User: The site on this target is a chemical puzzle. It crowds lysine, arginine and histidine side chains next to prolines and small strand residues, so a binder must answer positive charge while also covering greasy, shallow ground. What are we working with?

Model: The target is a BIG2 domain-containing protein from Actinomycetes, and the binder is an antibody Fv with a heavy and a light chain. Every structure and every verdict on binding here is computed, not measured, so whether any candidate really binds is unknown.

User: Here are the sequences, with residues numbered sequentially along each chain.
Target: MRSDTESASTITVTGPKDPIAKGDHVTLTATGDQIGGDNTAPFTIPVADPASHVWTSSDPKVASVDRSTGALTAHRPGTVTVSVTSGGVTGSAQVVVQ
Starting design, the first current lead: VH: EVQLVQSGAEVKKPGASVKVSCKASGYTFTVGLMYWVRQAPGQGLEWIGEIAPPDGFANFNEKFKSRATLTVDTSTSTAYLELSSLRSEDTAVYYCARDYRDIYWGQGTLVTVSS VL: DIQMTQSPSSLSASVGDRVTITCKASQNVFNLVAWFQQKPGKAPKGLIRSTTTLLSGVPSRFSGSGSGTDFTLTISSLQPEDFATYYCQQEMDDPDTFGQGTKVEIK

Predicted starting complex, target first:
Amino acid sequence: MRSDTESASTITVTGPKDPIAKGDHVTLTATGDQIGGDNTAPFTIPVADPASHVWTSSDPKVASVDRSTGALTAHRPGTVTVSVTSGGVTGSAQVVVQ
Amino acid sequence: EVQLVQSGAEVKKPGASVKVSCKASGYTFTVGLMYWVRQAPGQGLEWIGEIAPPDGFANFNEKFKSRATLTVDTSTSTAYLELSSLRSEDTAVYYCARDYRDIYWGQGTLVTVSS
Amino acid sequence: DIQMTQSPSSLSASVGDRVTITCKASQNVFNLVAWFQQKPGKAPKGLIRSTTTLLSGVPSRFSGSGSGTDFTLTISSLQPEDFATYYCQQEMDDPDTFGQGTKVEIK
């Protein structure tokens, strides 16, 4: 399985499944799904080039995220969408702060 | 043992800037928030802002937003507050505090602004 | 900004008394209220977070209650070391705001 840079068809972001609290620190992960080879279903690969990632939060006052690493810090109650764009493809997940 | 040790007292003239340091030990610096509060003589507590050490994102009380800067240096586990364009009403004890599960406060830094 | 209004502003009490301090928020802060103790010339000391959660090393005579907009700090049997000023703080929304303080003095 290659861990080098690949052009993913979709990006899946994995974050905390339960609400997190003020001051919590979690690192979100991104996996690319390759579609196109002989695969009848996508398979997961690591997104290999962190320098090409751009992590963003829809509201950094609720939860901020390191643009390179996906390290998220919870600030205030609310719900945010945390997104990563790599190679022109964007994936996202919701994070709830309570 | 969690400790927040702040820099020493400062005397400044109006219009100057001050930079207060807060060195953390006894916990993982990148976990939790660091916030800053001041207390003018004989007065209550006033929140200045907070910073997330992993990404450096800071939120500010609007009152201070144009004059305050919060930064961290994770290599030294130190947080900084810089306040510019000082006025006499900025005379206060400035505290850092760490907010994660427990809440710990630094010992305070007296900043005196006088002509 | 969310205003936190404490009452009373001061009180006199004797060792052994039950002391109750209230804090009212100008809008819903859920349970996101902390309580602090401060003695003259000292940094504040955390007592309670999230309305009811006692912080490490805080004696069990301290307790907190409330929700929404009305919050209470109770000291069940006042001790000599409890004469201080007490503050509530909301952490729901920026800026964090503190009550104006309640000074507890020896009767």

User: Begin with light p.Asp96Leu, in CDR-L3. Does it favour or disfavour binding to the target?

Model: Neither, by prediction; the current lead stays. Light Asp96 forms salt bridges with target Lys22 and Arg76, whereas Leu96 only packs against Arg76. Light Glu91 picks up a salt bridge with Lys22, though heavy Glu50 loses its own. A plausible reading is that neighbouring acids partly cover for the missing charge.

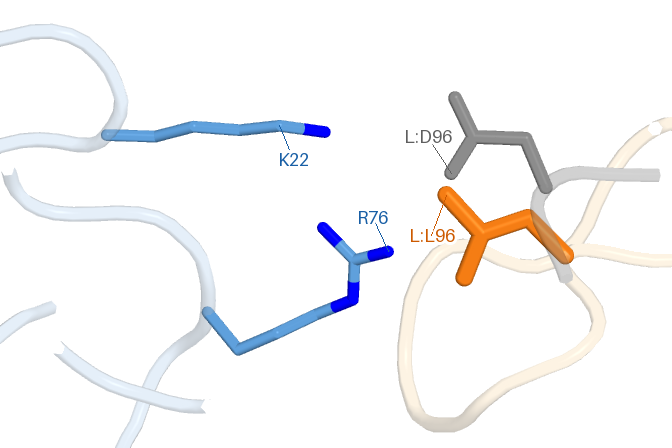
Light p.Asp96Leu beside target Lys22 and Arg76, with the old side chain in gray, the new one in orange and the target's residues in blue. Each close-up shows one of several predicted models, with close polar atoms joined by dashes; some don't hold up in repeat predictions, and the text doesn't count them.

User: Next, two substitutions together: heavy p.Asp55Asn in CDR-H2 and heavy p.Tyr100Asn in CDR-H3. Enhancing, neutral or detrimental?

Model: Strongly detrimental, by prediction, so neither is kept. In the current lead, heavy Asp55 hydrogen-bonds to target Ser64 and packs on Val65 and Asp66, while heavy Tyr100 packs on Gly23. The model cannot place the new pair reliably at the interface. Asn100 offers less surface than tyrosine, which may contribute, but the two effects cannot be separated.

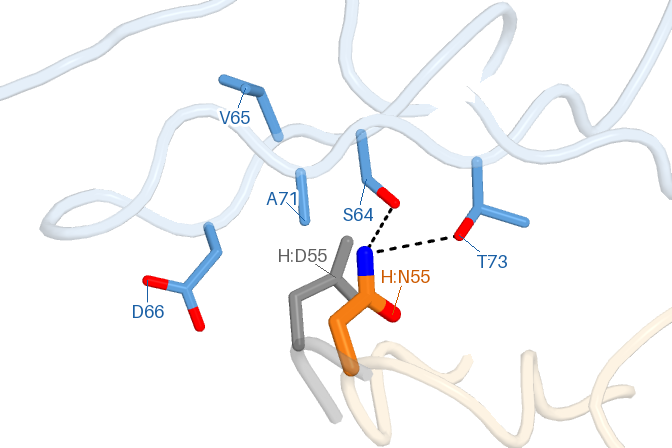
Heavy p.Asp55Asn, with target Ser64, Val65, Asp66, Ala71 and Thr73.

User: Now heavy p.Pro54His in CDR-H2 with light p.Met92Glu in CDR-L3. Is this candidate likely to gain or lose affinity?

Model: It is predicted to lose affinity, and the current lead stands. Heavy Pro54 packs on target His25 and light Met92 on Pro77, but the model gives no dependable placement for either replacement. Glutamate probably suits Pro77 less well, since it puts a charge where a greasy side chain sat. Which substitution does the harm remains open.

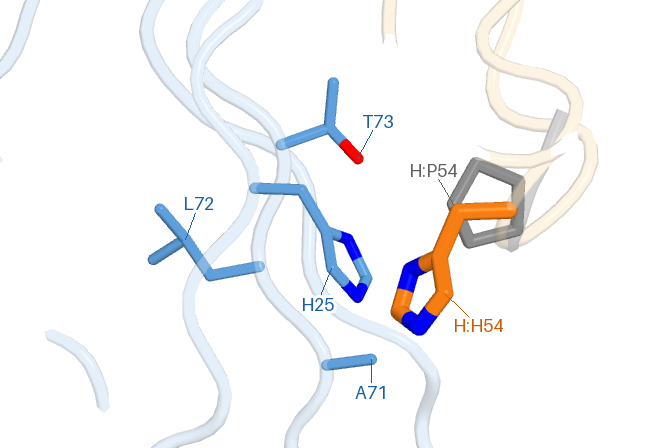
Heavy p.Pro54His laid onto the earlier design's pose, near target His25, Ala71, Leu72 and Thr73.

User: Suppose the current lead acquires heavy p.Glu50Asp, in CDR-H2. Which way does binding move?

Model: Sharply downward, by prediction, so glutamate stays. Heavy Glu50 makes salt bridges with target Lys22 and Arg76, and the model no longer settles on a trustworthy arrangement with Asp50. The charge is unchanged and only the side chain is shorter, so reach is the likely issue.

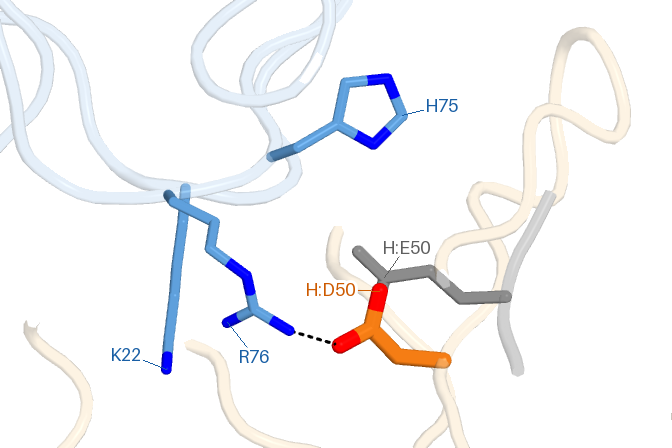
Heavy p.Glu50Asp, with target Lys22, His75 and Arg76.

User: Take heavy p.Phe57Leu in CDR-H2 and light p.Glu91Arg in CDR-L3 together. Do they favour or disfavour binding?

Model: They disfavour it heavily, by prediction, and both are dropped. Heavy Phe57 packs across target Pro60, Lys61 and Ser64, and the backbone of light Glu91 hydrogen-bonds to Arg76. Neither new side chain gets a reliable position. Arginine at light 91 would bring positive charge towards the target's own Arg76, a likely handicap, but the loss of the aromatic ring could matter as much.

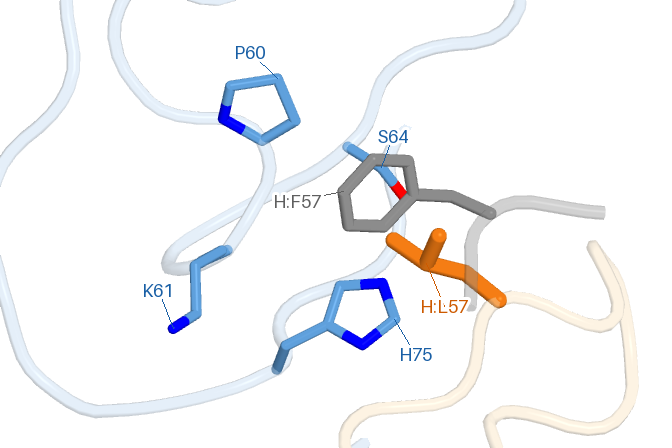
Heavy p.Phe57Leu, with target Pro60, Lys61, Ser64 and His75.

User: Classify heavy p.Pro54Ser, in CDR-H2: enhancing, neutral or detrimental?

Model: Neutral, by prediction, so proline stays in the current lead. Heavy Pro54 packs on target His25, while Ser54 hydrogen-bonds to Thr73. One modest contact seems to be exchanged for another, a polar one in place of a greasy one.

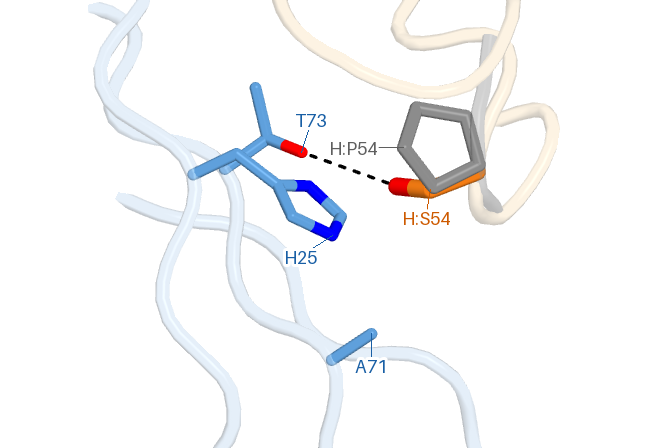
Heavy p.Pro54Ser, with target His25, Ala71 and Thr73.

User: What about light p.Asp93Thr, in CDR-L3? Likely to gain or lose affinity?

Model: Likely neither; predicted affinity holds and the current lead is unchanged. Both light Asp93 and Thr93 only graze target Arg76, so this side chain probably has little to lose. Elsewhere, heavy Tyr100 gains a hydrogen bond to Asp24 as heavy Asn59 gives up its packing on Lys61.

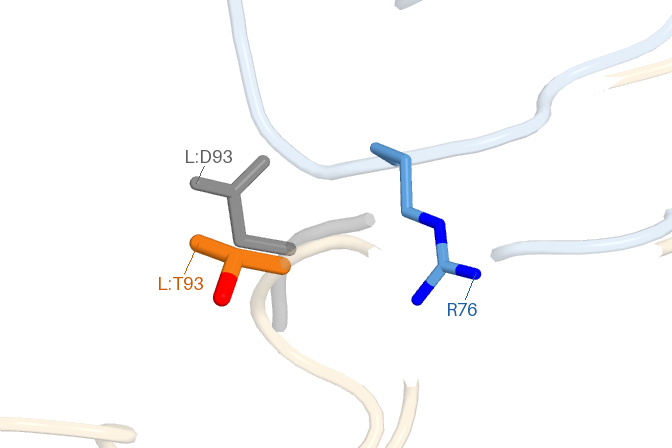
Light p.Asp93Thr, with target Arg76.

User: If the current lead acquires heavy p.Tyr100Arg in CDR-H3 and light p.Leu32Lys in CDR-L1, where does binding go?

Model: Upward, by prediction, and both substitutions enter the current lead. Heavy Tyr100 packs on target Gly23; Arg100 keeps that packing, hydrogen-bonds to the Gly23 backbone and adds a salt bridge with Asp24. Light Leu32 packs on Pro77; Lys32 does too, and also hydrogen-bonds to the backbone of Gln98. Arginine's charge suits acidic Asp24, a likely help, but the gain belongs to the pair.

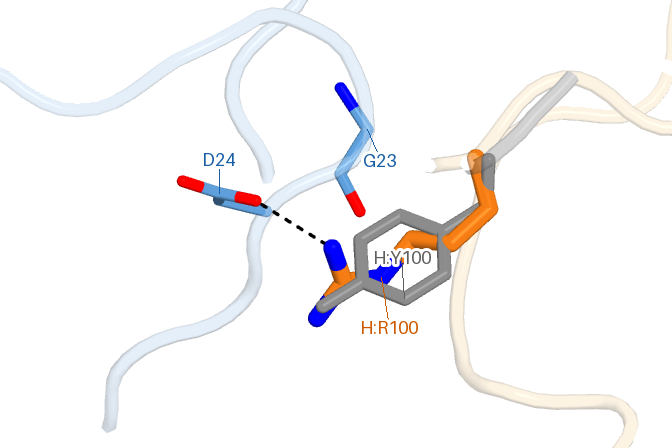
Heavy p.Tyr100Arg, with target Gly23 and Asp24.

User: On that lead, try heavy p.Thr30Ala with heavy p.Leu33Arg, both in CDR-H1. Do they favour or disfavour binding?

Model: They are predicted to disfavour it strongly, so both are rejected. Heavy Leu33 packs on target Lys22, Thr73 and His75, while heavy Thr30 only brushes His25. The model finds no reliable placement for the replacements. Arg33 would sit its positive charge near Lys22, a probable source of trouble, though the pair leaves that unproven.

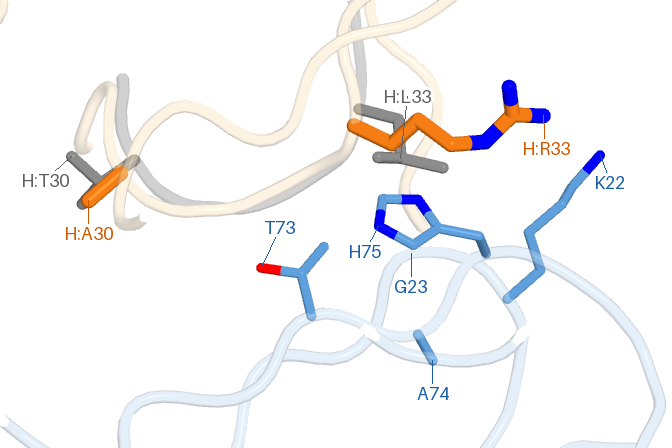
Heavy p.Leu33Arg and p.Thr30Ala, with target Lys22, Gly23, Thr73, Ala74 and His75.

User: Consider light p.Asp94Glu, in CDR-L3. Enhancing, neutral or detrimental?

Model: Neutral, by prediction; aspartate stays. Light Asp94 packs on target Arg76 and forms a salt bridge with it. Glu94 still packs there, and on Lys61 as well, but its salt bridge is now with Lys61. Heavy Arg100 also loses its hydrogen bond to the Gly23 backbone. The longer acid appears to swap one positive partner for another.

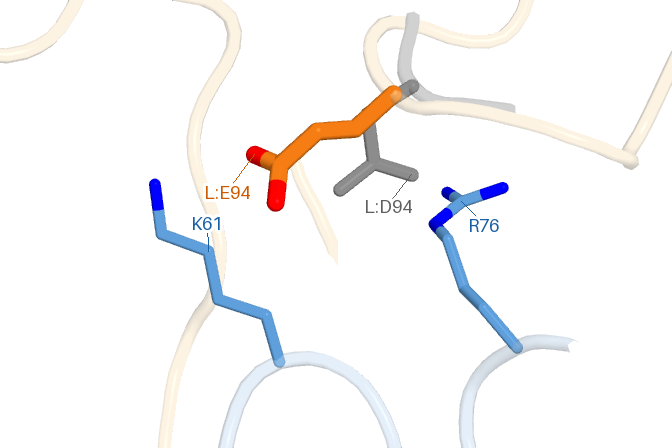
Light p.Asp94Glu, with target Lys61 and Arg76.

User: And light p.Glu91Gln, also in CDR-L3: a likely gain or a likely loss of affinity?

Model: Likely neither, by prediction, and the current lead holds. The backbone hydrogen bond from light Glu91 to target Arg76 disappears, and Gln91 makes only light contact with Lys22, Arg76 and Pro77. Heavy Asn59 gains a hydrogen bond to the Lys61 backbone, while heavy Arg100 loses its one to Gly23. These small shifts may roughly cancel.

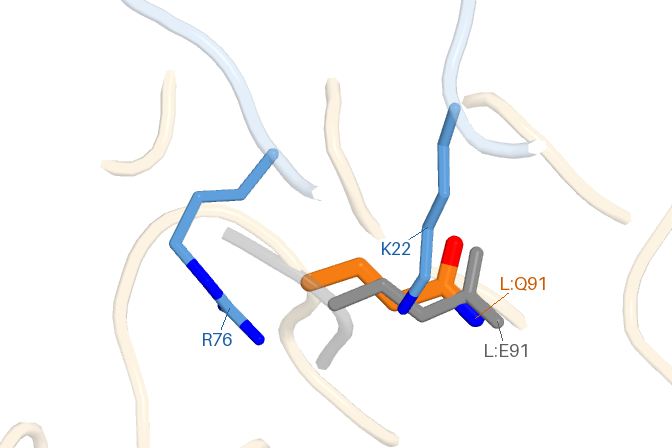
Light p.Glu91Gln, with target Lys22 and Arg76.

User: Revisit heavy p.Pro54Ser, now on the current lead with heavy Arg100 and light Lys32. Which direction does binding move?

Model: Upward, by prediction, and Ser54 joins the current lead. The contacts do not explain it: proline lightly touches target His25, Asp66 and Thr73, and serine does the same while also grazing Ala71. The same substitution is predicted neutral on the starting design, so its value seems to depend on the surrounding design.

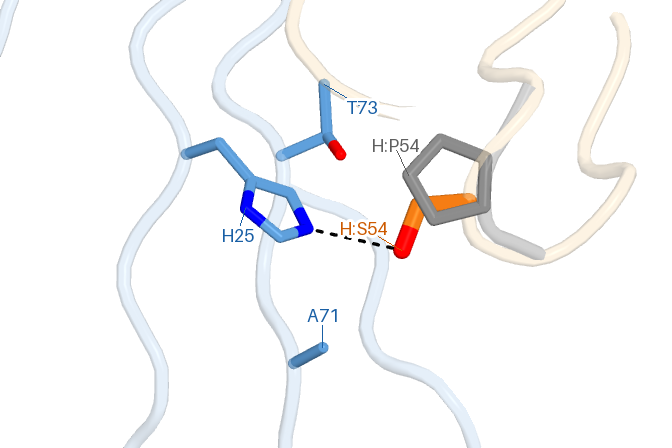
Heavy p.Pro54Ser on the updated lead, with target His25, Ala71 and Thr73.

User: Does heavy p.Thr30His, in CDR-H1, favour or disfavour binding?

Model: It does neither, by prediction, so threonine remains. Heavy Thr30 barely reaches target His25, whereas His30 packs against it. The larger aromatic side chain finds more to touch, yet the added contact brings no predicted benefit.

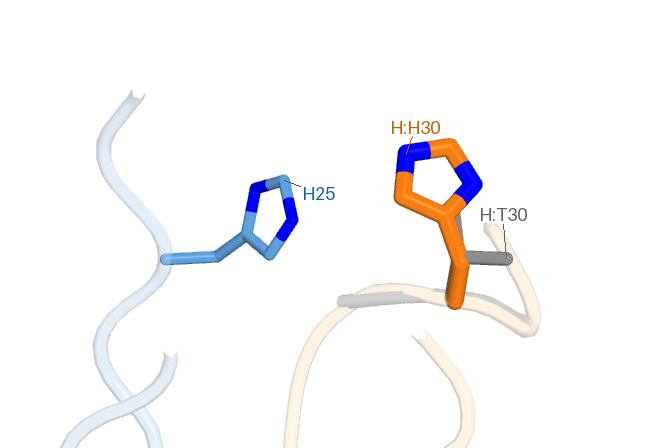
Heavy p.Thr30His, with target His25.

User: Classify heavy p.Asp99Ile, in CDR-H3: enhancing, neutral or detrimental?

Model: Enhancing, by prediction, and Ile99 enters the current lead. This is surprising on contacts alone, because heavy Asp99 has a salt bridge with target Lys22 and Ile99 only skims Lys22 and Gly23. Light Glu91 also loses its contacts with Lys22 and Arg76. In return, heavy Tyr35 now packs on Lys22 and hydrogen-bonds to it. Other binder acids still serve Lys22, so the charge at 99 may be expendable.

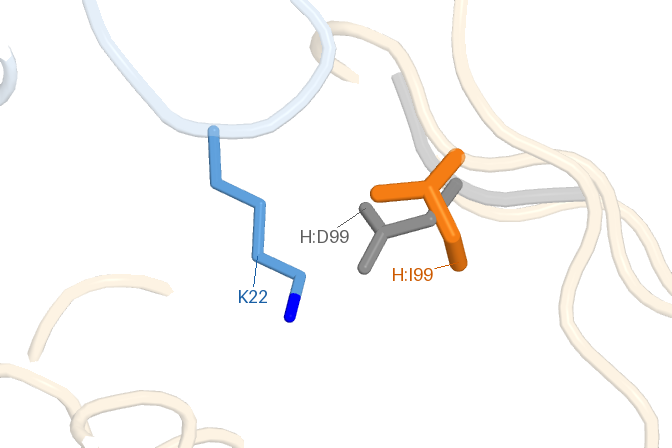
Heavy p.Asp99Ile, with target Lys22.

User: Try light p.Asp94Glu again on this new lead. Likely to gain or lose affinity?

Model: Likely neither, as predicted before, and aspartate stays. Light Asp94 packs on target Arg76; Glu94 keeps that and adds a salt bridge with Lys61, while heavy Asn59 gains a hydrogen bond to the Lys61 backbone. The extra contacts may be offset by a cost they do not reveal.

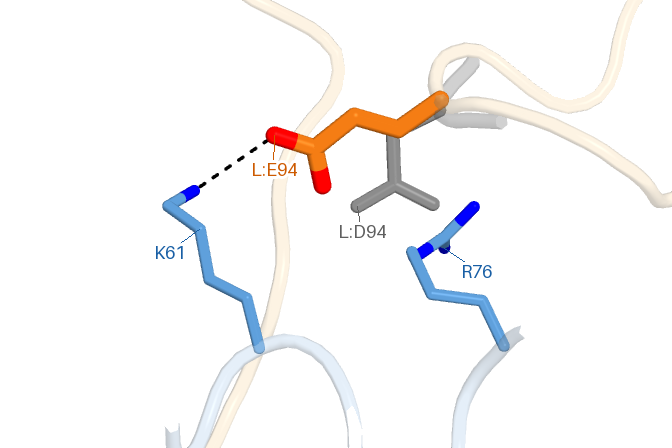
Light p.Asp94Glu on the newer lead, with target Lys61 and Arg76.

User: Say the current lead acquires heavy p.Ser54Leu, in CDR-H2. Which way does binding go?

Model: Downward, by prediction, so serine is retained. Leu54 packs on target His25 and Ala71, which Ser54 only grazes, but heavy Asp55 next door loses its packing on Ser64. The bulkier side chain probably disturbs its neighbour more than its own contacts repay.

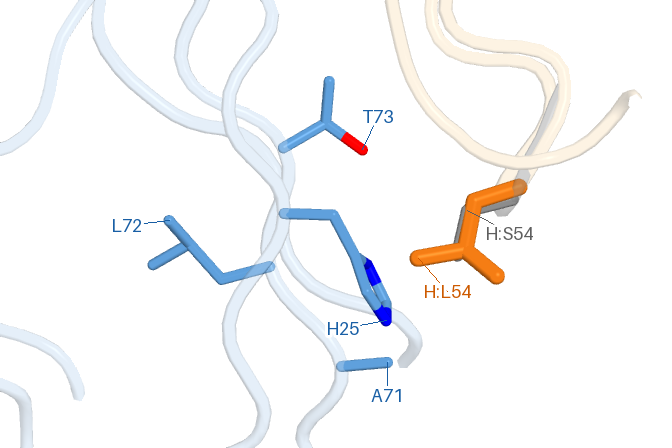
Heavy p.Ser54Leu, with target His25, Ala71, Leu72 and Thr73.

User: Now heavy p.Glu50Tyr and heavy p.Phe57Gly, both in CDR-H2. Do they favour or disfavour binding?

Model: They disfavour it severely, by prediction, and neither is kept. Heavy Glu50 holds target Lys22 and Arg76 through salt bridges and hydrogen-bonds to His75; heavy Phe57 covers Pro60, Lys61 and Ser64. The model places neither replacement with confidence. Tyrosine lacks the negative charge and glycine has no side chain to pack, so both probably hurt, in unknown shares.

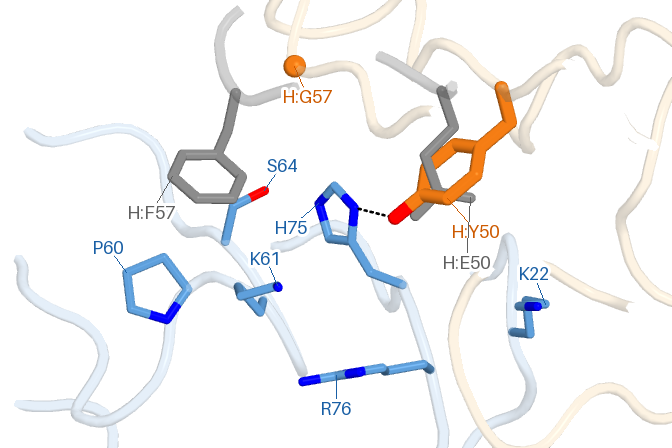
Heavy p.Glu50Tyr and p.Phe57Gly, with target Lys22, Pro60, Lys61, Ser64, His75 and Arg76.

User: Finally, heavy p.Gly32Ala in CDR-H1 with heavy p.Ser54Thr in CDR-H2: enhancing, neutral or detrimental?

Model: Detrimental, by prediction, so the current lead survives. Heavy Gly32 lightly touches target Gly23, His25 and Thr73, and Ala32 keeps only the touch on Gly23. Thr54 packs on His25, and heavy Asn59 gains a hydrogen bond to the Lys61 backbone. Added bulk in a tight spot may be the problem, but the pair does not show which residue is responsible.

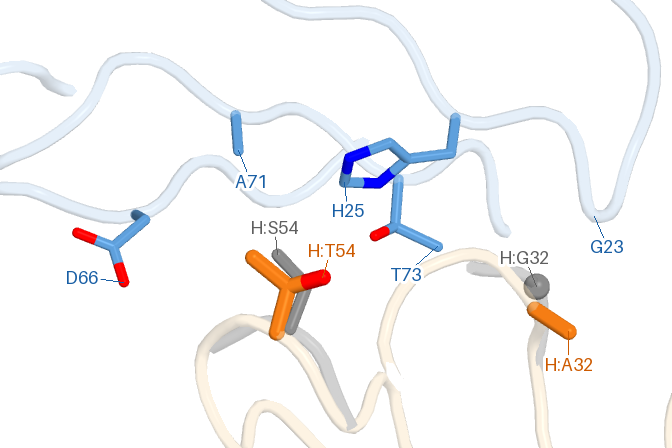
Heavy p.Ser54Thr and p.Gly32Ala, with target Gly23, His25, Asp66, Ala71 and Thr73.

User: So which design finishes on top?

Model: The one carrying heavy p.Tyr100Arg, light p.Leu32Lys, heavy p.Pro54Ser and heavy p.Asp99Ile. It is predicted to be far better than the starting design.
Final design: VH: EVQLVQSGAEVKKPGASVKVSCKASGYTFTVGLMYWVRQAPGQGLEWIGEIAPSDGFANFNEKFKSRATLTVDTSTSTAYLELSSLRSEDTAVYYCARIRRDIYWGQGTLVTVSS VL: DIQMTQSPSSLSASVGDRVTITCKASQNVFNKVAWFQQKPGKAPKGLIRSTTTLLSGVPSRFSGSGSGTDFTLTISSLQPEDFATYYCQQEMDDPDTFGQGTKVEIK

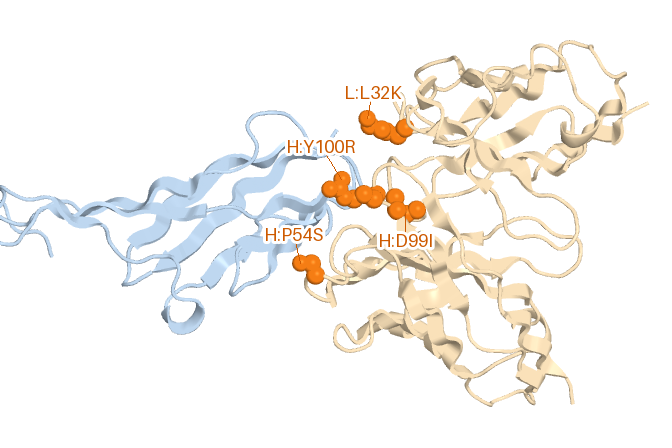
The whole final complex, with the target in pale blue, the binder in pale orange and the side chains that differ from the start as orange spheres.

User: What does this target want from a binder?

Model: The predictions favour a heavy chain that carries most of the interface. At heavy 50 they want an acid with glutamate's reach, facing target Lys22 and Arg76; aspartate alone is costly. Heavy 57 appears to want a large aromatic over Pro60 and Lys61, and heavy 33 a greasy side chain over Lys22, Thr73 and His75. Heavy Asp55 looks worth keeping for Ser64. The evidence at 57, 33 and 55 comes only from paired substitutions, so it is suggestive.

Heavy 54 favours something small: serine helps in the later design, leucine alone hurts, and histidine and threonine appear only in losing pairs. Heavy Arg100, facing acidic Asp24, and light Lys32, near Pro77 and Gln98, are favoured together. At heavy 99, isoleucine is preferred to an acid, so more negative charge near Lys22 is not always better.

The light chain's CDR-L3 is more forgiving. Threonine at 93, glutamate at 94, glutamine at 91 and, in the starting design, leucine at 96 all leave predicted binding flat. What to avoid is shortening Glu50, adding bulk at heavy 54 and, more tentatively, placing arginine at heavy 33 or light 91, beside the target's own positive charges. Nor should contacts simply be counted: several candidates gain some without any predicted improvement.